# Mutating a nanobody against a DUF1476 family protein

The target is a DUF1476 family protein from Rhodobacterales.

Target sequence: MTTFDDREAAFENKFAHDETMKFAATARACKRVALWVARCLGMGREDAENYAQNLMMDDIHEAGHSDFMARLRQDLRGRIPDADLHRKMDEELATAMDEIQSDPSLNPA

Starting nanobody, numbered sequentially along the chain: EVQLVESGGGVVQPGGSLRLSCVASRILSSLIVMAWYRQTPGNQRDWLATIITGDRKYYADSVKGRFTVSRDNAKNTVYLQMNSLRPEDTALYYCRDLADLYWGQGTLVTVSS

Predicted starting complex, target first:
Amino acid sequence: MTTFDDREAAFENKFAHDETMKFAATARACKRVALWVARCLGMGREDAENYAQNLMMDDIHEAGHSDFMARLRQDLRGRIPDADLHRKMDEELATAMDEIQSDPSLNPA
Amino acid sequence: EVQLVESGGGVVQPGGSLRLSCVASRILSSLIVMAWYRQTPGNQRDWLATIITGDRKYYADSVKGRFTVSRDNAKNTVYLQMNSLRPEDTALYYCRDLADLYWGQGTLVTVSS
């Protein structure tokens, strides 16, 4: 039986889940950008993974990822133009969101 | 190769408690954003809880106050503490790595008297 309060709770539940999926898309994109940057910096696989994880754990939060981007710029020391870094991030965000929204295991037919 | 392995399921009486564990492969898991879902036969998987870096936690309304998600990064493990269990909590429980989109195989929880 659905009351007005039950309908509002169901909407808020879906909204909360969708917000965590948006954060997941951000985390997925940030991981890929950080690994790409680590490769530009000449890191080996294990070091690159540690670099990316530390940045994501420290500098990604619900308010945004500007600190994450600032840390990447600082570490790059001009090896990649800012515009190219931001373009890479925008591309990876779009890709991550598409991958999450089209995941067939989450949305079975 | 990614492996998420859930454990801790079993049969429990109404009002009882269980603690589920999800152990992630060292090679591929970052534990940045991890979630728990459950599924009954013939239905979609229902989201229950998410934990992200900094231990921020989100819960579905149906489990708020009864379920708690947590993690132990040293053991590469995420937990779901389930209290005040009800027969409608009977389901196959899955963990998921939301950043890399991996699922575990599931662990069965049965709540019956």

All structures and binding outcomes here are computed rather than measured.

## Trial 1: Y58M and A99V

The binder's Y58, in CDR2, rests on target T20 and hydrogen-bonds to target E62. In CDR3, A99 has only a backbone hydrogen bond to target R28.

Variant Y58M/A99V, scored against the target: a predicted gain in affinity. M58 keeps the T20 contact but loses the E62 bond, while binder T50 gains a bond to T20. V99 retains the backbone bond and reaches target K31 and M56. Valine plausibly fills space that alanine leaves empty, though either mutation could contribute. This becomes the running best.

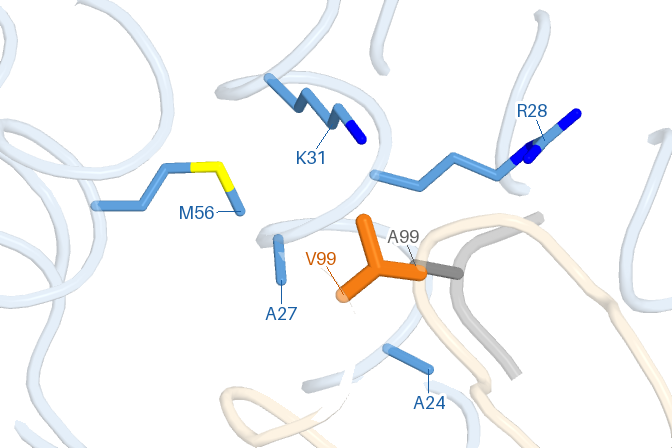
A99V near target R28, K31 and M56, with the old side chain gray, the new one orange and target residues blue. Here and below, any dashes link polar atoms that lie close in one sampled model; the discussion ignores those that don't recur across predictions.

## Trial 2: I52M, L98V and D100Y

I52 in CDR2 leans on target F23. In CDR3, L98 covers target A24 and D100 forms a salt bridge with target K31.

Here's the takeaway for this trio: predicted binding deteriorates. The binder shifts, M52 finds no stable partner, V98 moves to target L106, and Y100 only grazes target K31 and M56. Binder V99 also loses K31. Disturbed hydrophobic packing probably matters, but the three effects can't be separated. None is kept.

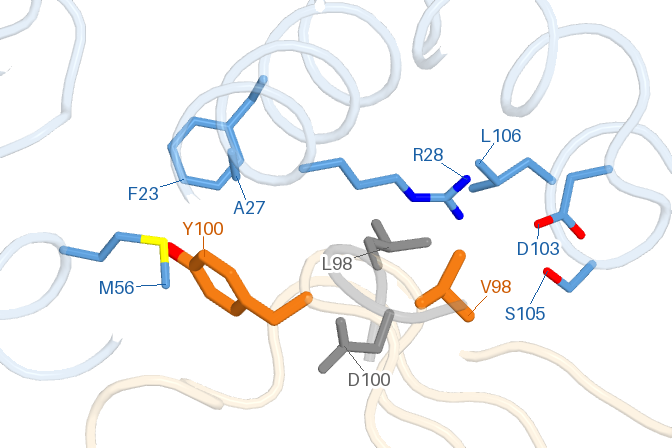
L98V and D100Y with target residues including R28, M56 and L106.

## Trial 3: R56Y and D100Q

The binder's R56, in CDR2, only brushes target E19, while D100 pairs with target K31.

My guess from the model is that R56Y/D100Q leaves binding about unchanged. Y56 lies against target F23, and Q100 gives up the salt bridge for faint contact with target R28 and K31. Either the bridge is worth little, as is common for solvent-exposed charges, or the aromatic contact offsets its loss. The running best stays.

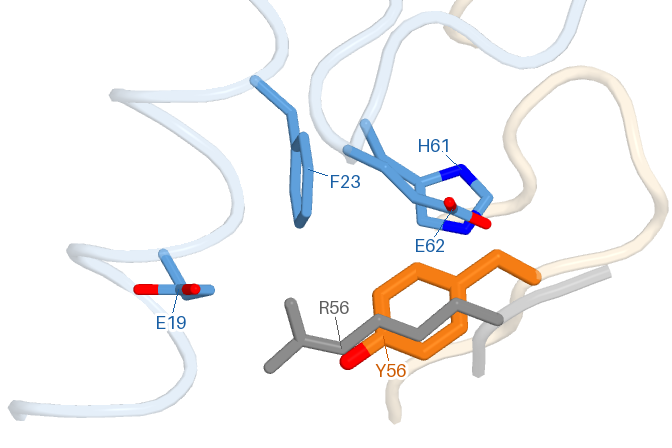
R56Y beside target E19, F23, H61 and E62.

## Trial 4: S29V, I52F and L101M

S29 in CDR1 makes a backbone hydrogen bond to target Q53. I52 touches target F23, and L101 in CDR3 touches target R28.

This variant, scored against the target: a large predicted loss in affinity. V29 loses hold of the target, and binder I32 comes off target M56. Yet F52 contacts target T20 and F23, and M101 extends to target E99 and D103. The contacts don't readily explain so big a drop, although a rigid ring at 52 may be awkward to accommodate. All three are dropped.

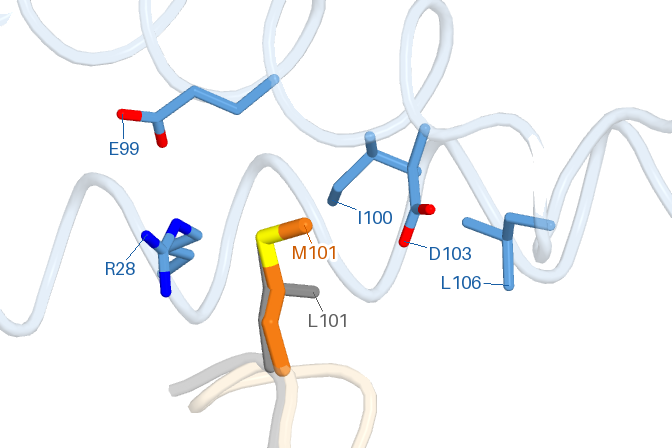
L101M among target R28, E99, I100 and D103.

## Trial 5: V33Y and T53L

V33 in CDR1 sits against target F23 and A24. T53 in CDR2 lightly contacts target M57 and I60.

Here's the takeaway for V33Y/T53L: predicted binding deteriorates sharply. The model can't place the binder reliably, so there are no new contacts to read. I suspect tyrosine is too large for the spot valine occupies against the target helix. The running best is unchanged.

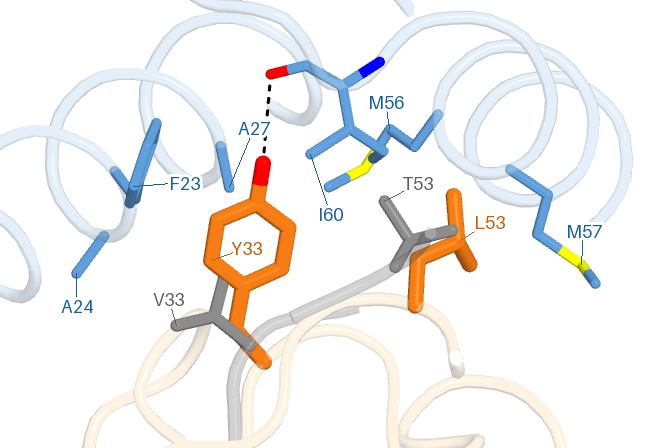
V33Y and T53L with target F23, A24, M57 and I60.

## Trial 6: L28F and I52L

The binder's L28, in CDR1, hydrogen-bonds to target Q53 through the backbone, and I52 meets target F23.

My guess is that L28F/I52L leaves predicted binding essentially where it is. F28 rests on target E49 instead, L52 keeps F23, and the binder's framework R45 picks up target S105. Leucine seems close enough to isoleucine in size and hydrophobicity to do the same job. Neither mutation is carried forward.

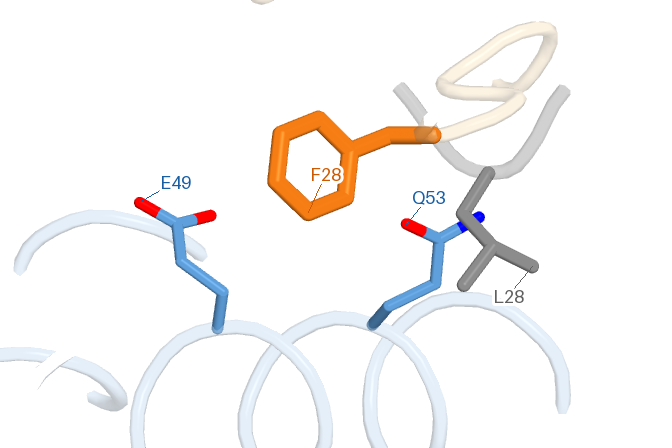
L28F near target E49 and Q53, with the old binder laid onto the new pose.

## Trial 7: I32S and V99Y

I32 in CDR1 lies across target M56 and M57. V99 touches target K31 and M56 and holds the backbone bond to target R28.

Variant I32S/V99Y, scored against the target: a steep drop in predicted affinity. No dependable binding arrangement emerges. Serine would strip hydrophobic cover from the two methionines, and tyrosine could crowd the same patch from the CDR3 side. Either might be enough, and both are discarded.

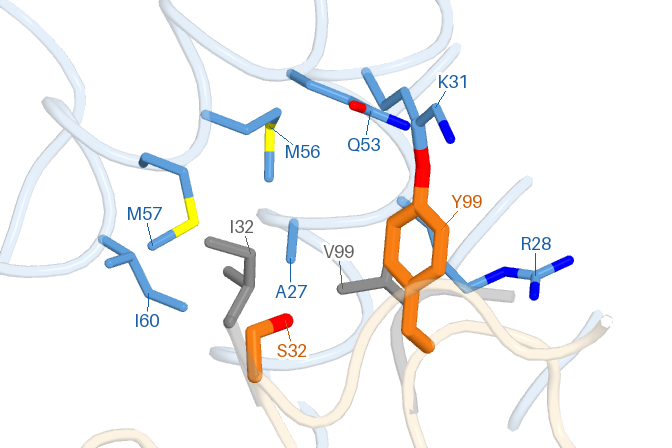
V99Y and I32S around target R28, K31, M56 and M57.

## Trial 8: D100G and L101M

These CDR3 neighbors supply the salt bridge to target K31 and a contact with target R28, respectively.

Here's the takeaway for D100G/L101M: predicted binding holds steady. G100 only skims R28, while M101 keeps R28 and adds target E99, I100 and D103. Once again the salt bridge looks dispensable. Methionine is also tolerated here, which points toward the other two mutations in trial 4. The running best stays.

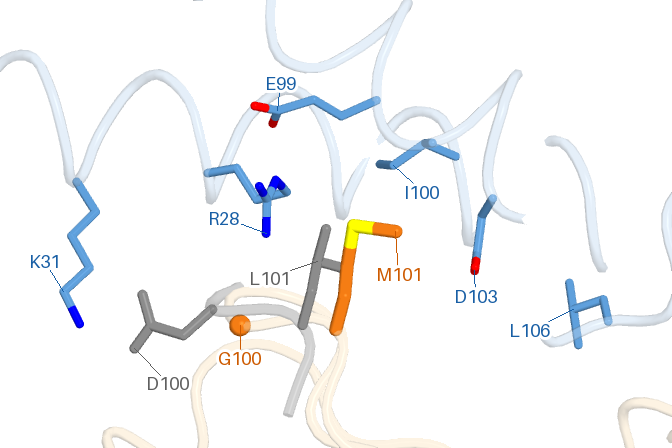
L101M and D100G with target R28, K31, E99, I100 and D103.

## Trial 9: V33A and M58Y

V33 contacts target F23 and A24. M58 contacts target T20, and this mutation restores its original tyrosine.

My guess from the model is that V33A/M58Y makes little difference to binding. A33 keeps F23 but loses A24. Y58 regains the hydrogen bond to target E62, while binder T50 loses its bond to T20, so the two bonds may roughly trade off. Position 33 apparently tolerates shrinking. Neither mutation is adopted.

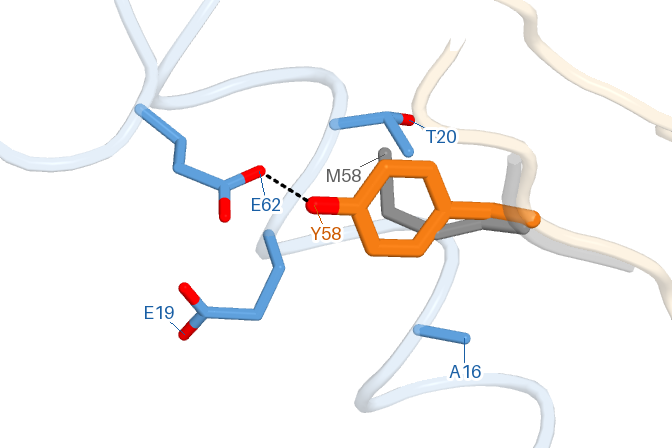
M58Y beside target A16, E19, T20 and E62.

## Trial 10: S30H, V33I and T53L

S30 in CDR1 has marginal contact with target Q53, as T53 does with target M57 and I60. V33 rests on target F23 and A24.

This variant, scored against the target: no real change in predicted affinity. H30 has no lasting contact, I33 keeps both partners, and L53 settles against M57. Since T53L is tolerated here, V33Y is the likelier cause of the drop in trial 5. The running best stays.

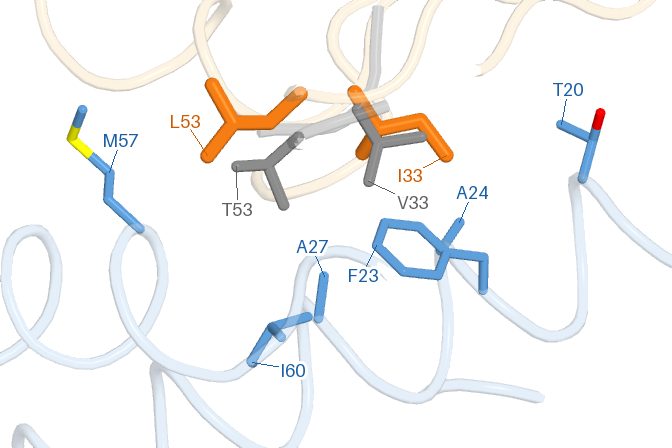
V33I and T53L near target F23, A24, M57 and I60.

## Trial 11: I27V and R96K

I27 in CDR1 grazes target Q53. R96 in CDR3 forms a salt bridge with target D103 and touches target L106.

Here's the takeaway for I27V/R96K: computed binding holds steady. V27 makes no consistent contact, and K96 keeps L106 but loses the bridge. Lysine's hydrocarbon stem may preserve the useful part of the interaction. Neither mutation is kept.

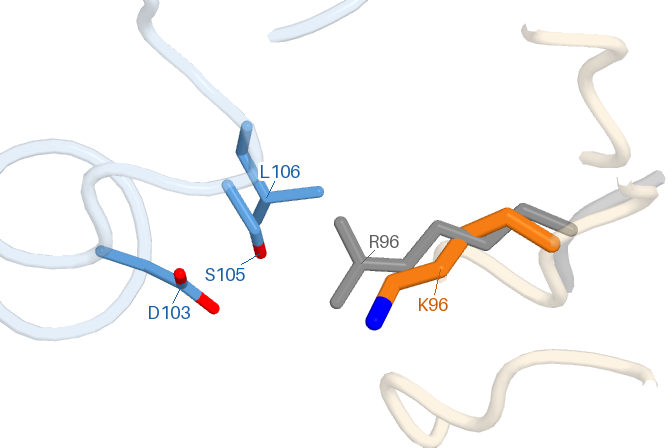
R96K next to target D103, S105 and L106.

## Trial 12: S30Y and T50K

S30 just reaches target Q53. T50 in CDR2 both nestles against target T20 and hydrogen-bonds to it.

My guess is that S30Y/T50K weakens predicted binding. Y30 gains target Q53, M56 and M57, and K50 still touches T20 but bonds to target H17 instead. The binder shifts, pulling its L98 off target A24 and its V99 off target K31. A long side chain at 50, or the new ring, may lever the loops out of place. Both are dropped.

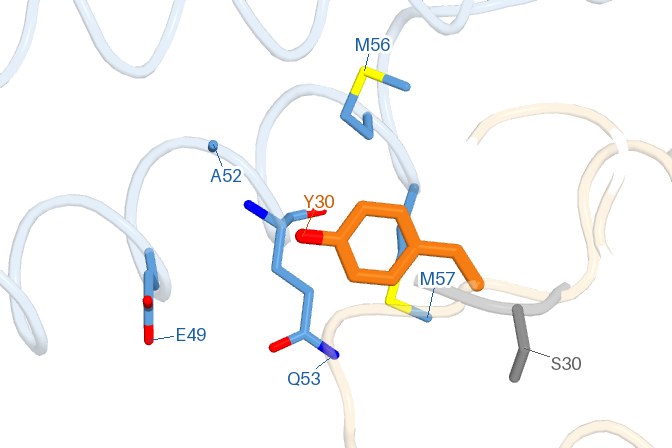
S30Y beside target Q53, M56 and M57.

## Trial 13: S29H and V99L

S29 provides a backbone bond to target Q53. V99 bonds to target R28 and touches target K31 and M56.

Variant S29H/V99L, scored against the target: about the same predicted affinity. H29 loses the Q53 bond, while L99 keeps all of valine's contacts and adds packing with target A27 and R28. A medium aliphatic side chain seems sufficient at 99. The bond at 29 also looks expendable, leaving I52F the main suspect in trial 4. The running best stays.

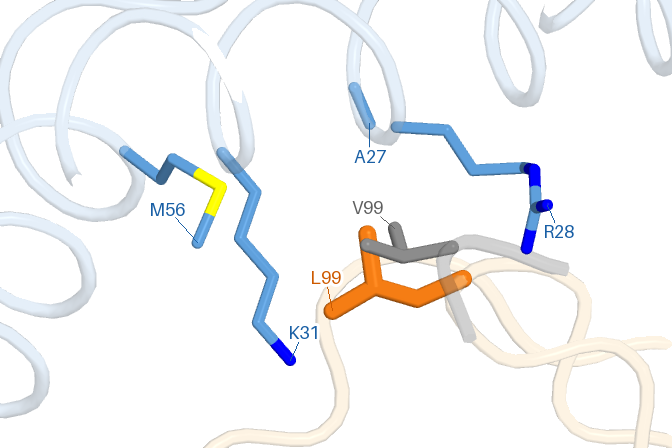
V99L among target A27, R28, K31 and M56.

## Trial 14: S30V and T53I

Both small polar residues are loosely engaged: S30 with target Q53, and T53 with target M57 and I60.

Here's the takeaway for S30V/T53I: predicted binding improves. V30 has no persistent contact, and I53 lightly touches target F23, M56, M57, I60 and E62. Elsewhere, binder R26 pairs with target E49, R45 meets target S105, and R96 bonds to the backbone of target I100. Isoleucine may suit its largely hydrophobic surroundings, but the direct contacts explain little. The pair joins the running best.

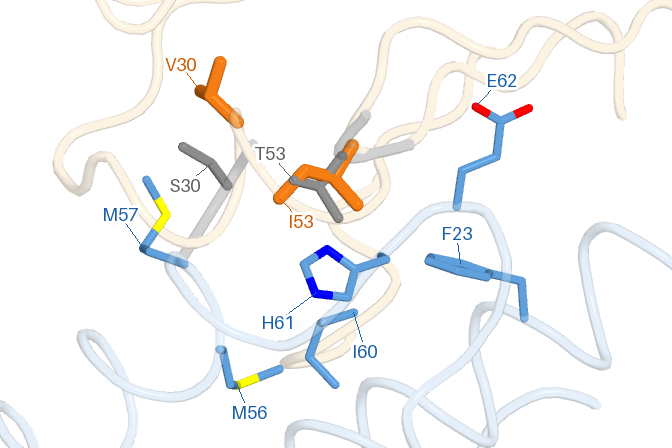
T53I and S30V with target residues including F23, M57 and I60.

## Trial 15: L31D and I52D

L31 in CDR1 rests on target M57, and I52 now contacts target F23 and E62.

My guess from the model is that L31D/I52D greatly weakens binding. D31 loses M57, D52 retains only F23, and binder R26 loses its bridge to target E49. Carboxylates are costly to bury against hydrophobic groups, and D52 may also be repelled by E62. Neither is kept.

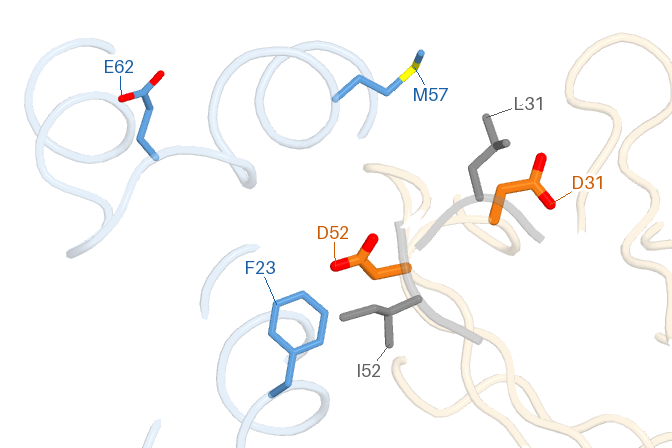
I52D and L31D near target F23, M57 and E62.

## Trial 16: T50Q and R56M

T50 touches and hydrogen-bonds to target T20. R56 now forms a salt bridge with target E19 and lies against target E62.

Variant T50Q/R56M, scored against the target: a large predicted loss in affinity. Q50 bonds to both the side chain and backbone of T20. The binder's M56 touches target F23 and E62 but can't pair with E19, and binder V33 loses F23. As in trial 12, a longer residue at 50 may act as a wedge, though the missing charge could also matter. Both are discarded.

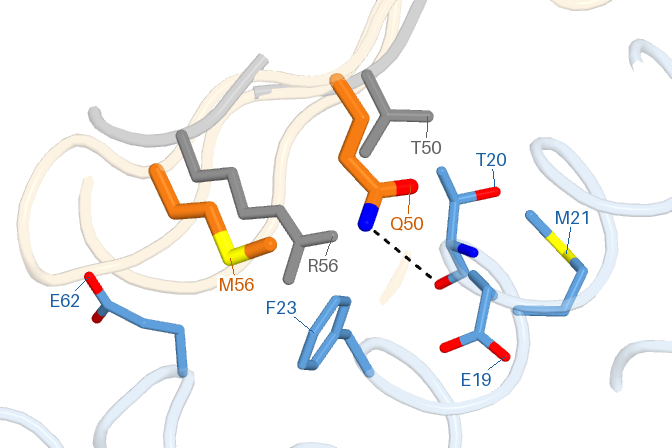
T50Q and R56M with target E19, T20, F23 and E62.

## Trial 17: L28F, R56K and K57T

L28 now touches target K31 and Q53. R56 engages target E19 and E62, and its CDR2 neighbor K57 has no regular partner.

Here's the takeaway for this trio: predicted binding improves. F28 keeps both contacts and extends over target M56 and M57. K56 preserves the E19 bridge, T57 stays unengaged, and the binder's framework Q44 bonds to target N107, while R26 loses target E49. Covering the methionines is a plausible benefit, but L28F brought no gain in trial 6, so its value may depend on the surrounding mutations. This becomes the running best.

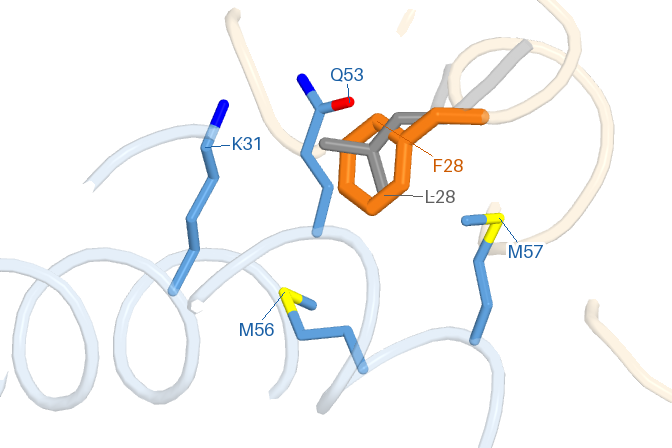
L28F with target K31, Q53, M56 and M57.

## Trial 18: F28T, I32L and M58N

F28 spans target K31, Q53, M56 and M57, and I32 contacts the same methionines. M58 lies on target E19 and T20.

My guess is that this combination weakens predicted binding severely. The binder shifts: T28 hydrogen-bonds to Q53 but gives up the ring's packing, L32 keeps only M56, and N58 moves to target A16. Binder L31 loses M57 too. The new bonds probably can't repay so much lost hydrophobic contact. None is kept.

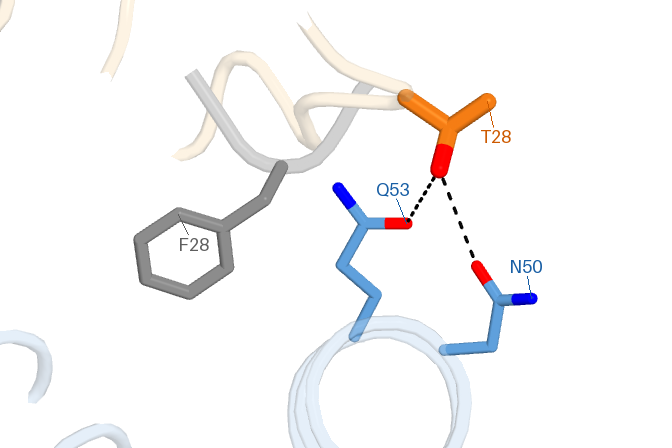
F28T near target N50 and Q53, with the old binder laid onto the new pose.

## What this target wants from a binder

The best design overall comes from trial 17 and carries L28F, S30V, T53I, R56K, K57T, Y58M and A99V. It is predicted to bind far better than the start, with a confidently modelled interface.

Final sequence: EVQLVESGGGVVQPGGSLRLSCVASRIFSVLIVMAWYRQTPGNQRDWLATIIIGDKTMYADSVKGRFTVSRDNAKNTVYLQMNSLRPEDTALYYCRDLVDLYWGQGTLVTVSS

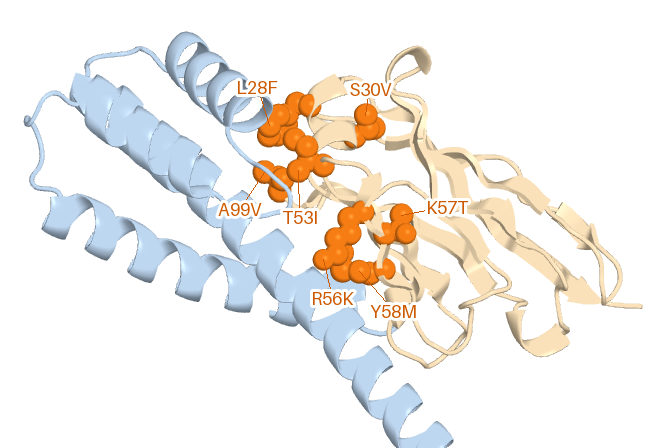
The final complex, with the target pale blue, the binder pale orange and side chains that differ from the start as orange spheres.

The predictions favor hydrophobic cover over target M56 and M57, supplied by binder F28, L31, I32 and V99, with leucine also acceptable at 99. Around target F23 and A24, they favor compact aliphatic residues: alanine, valine or isoleucine at 33, isoleucine or leucine at 52, and the original L98. Nearby, I53 meets target I60 and H61 in the final model.

At target T20, the predictions favor the short T50, alongside methionine or tyrosine at 58. Lysine or arginine at 56 complements target E19, while the salt bridges from binder 96 and 100 look optional. The framework contributes too, with W47 against target A16, H17 and T20, and Y37, R45 and W103 around target L106, though none of these is mutated here.

Since mutations come in groups, the cautions are inferences. The predictions argue against aromatic rings at 33, 52 and 99, long side chains at 50, acids at 31 and 52, and small polar replacements at 28 and 32. Extra hydrogen bonds or contacts seem to count for little when the hydrophobic fit is disturbed.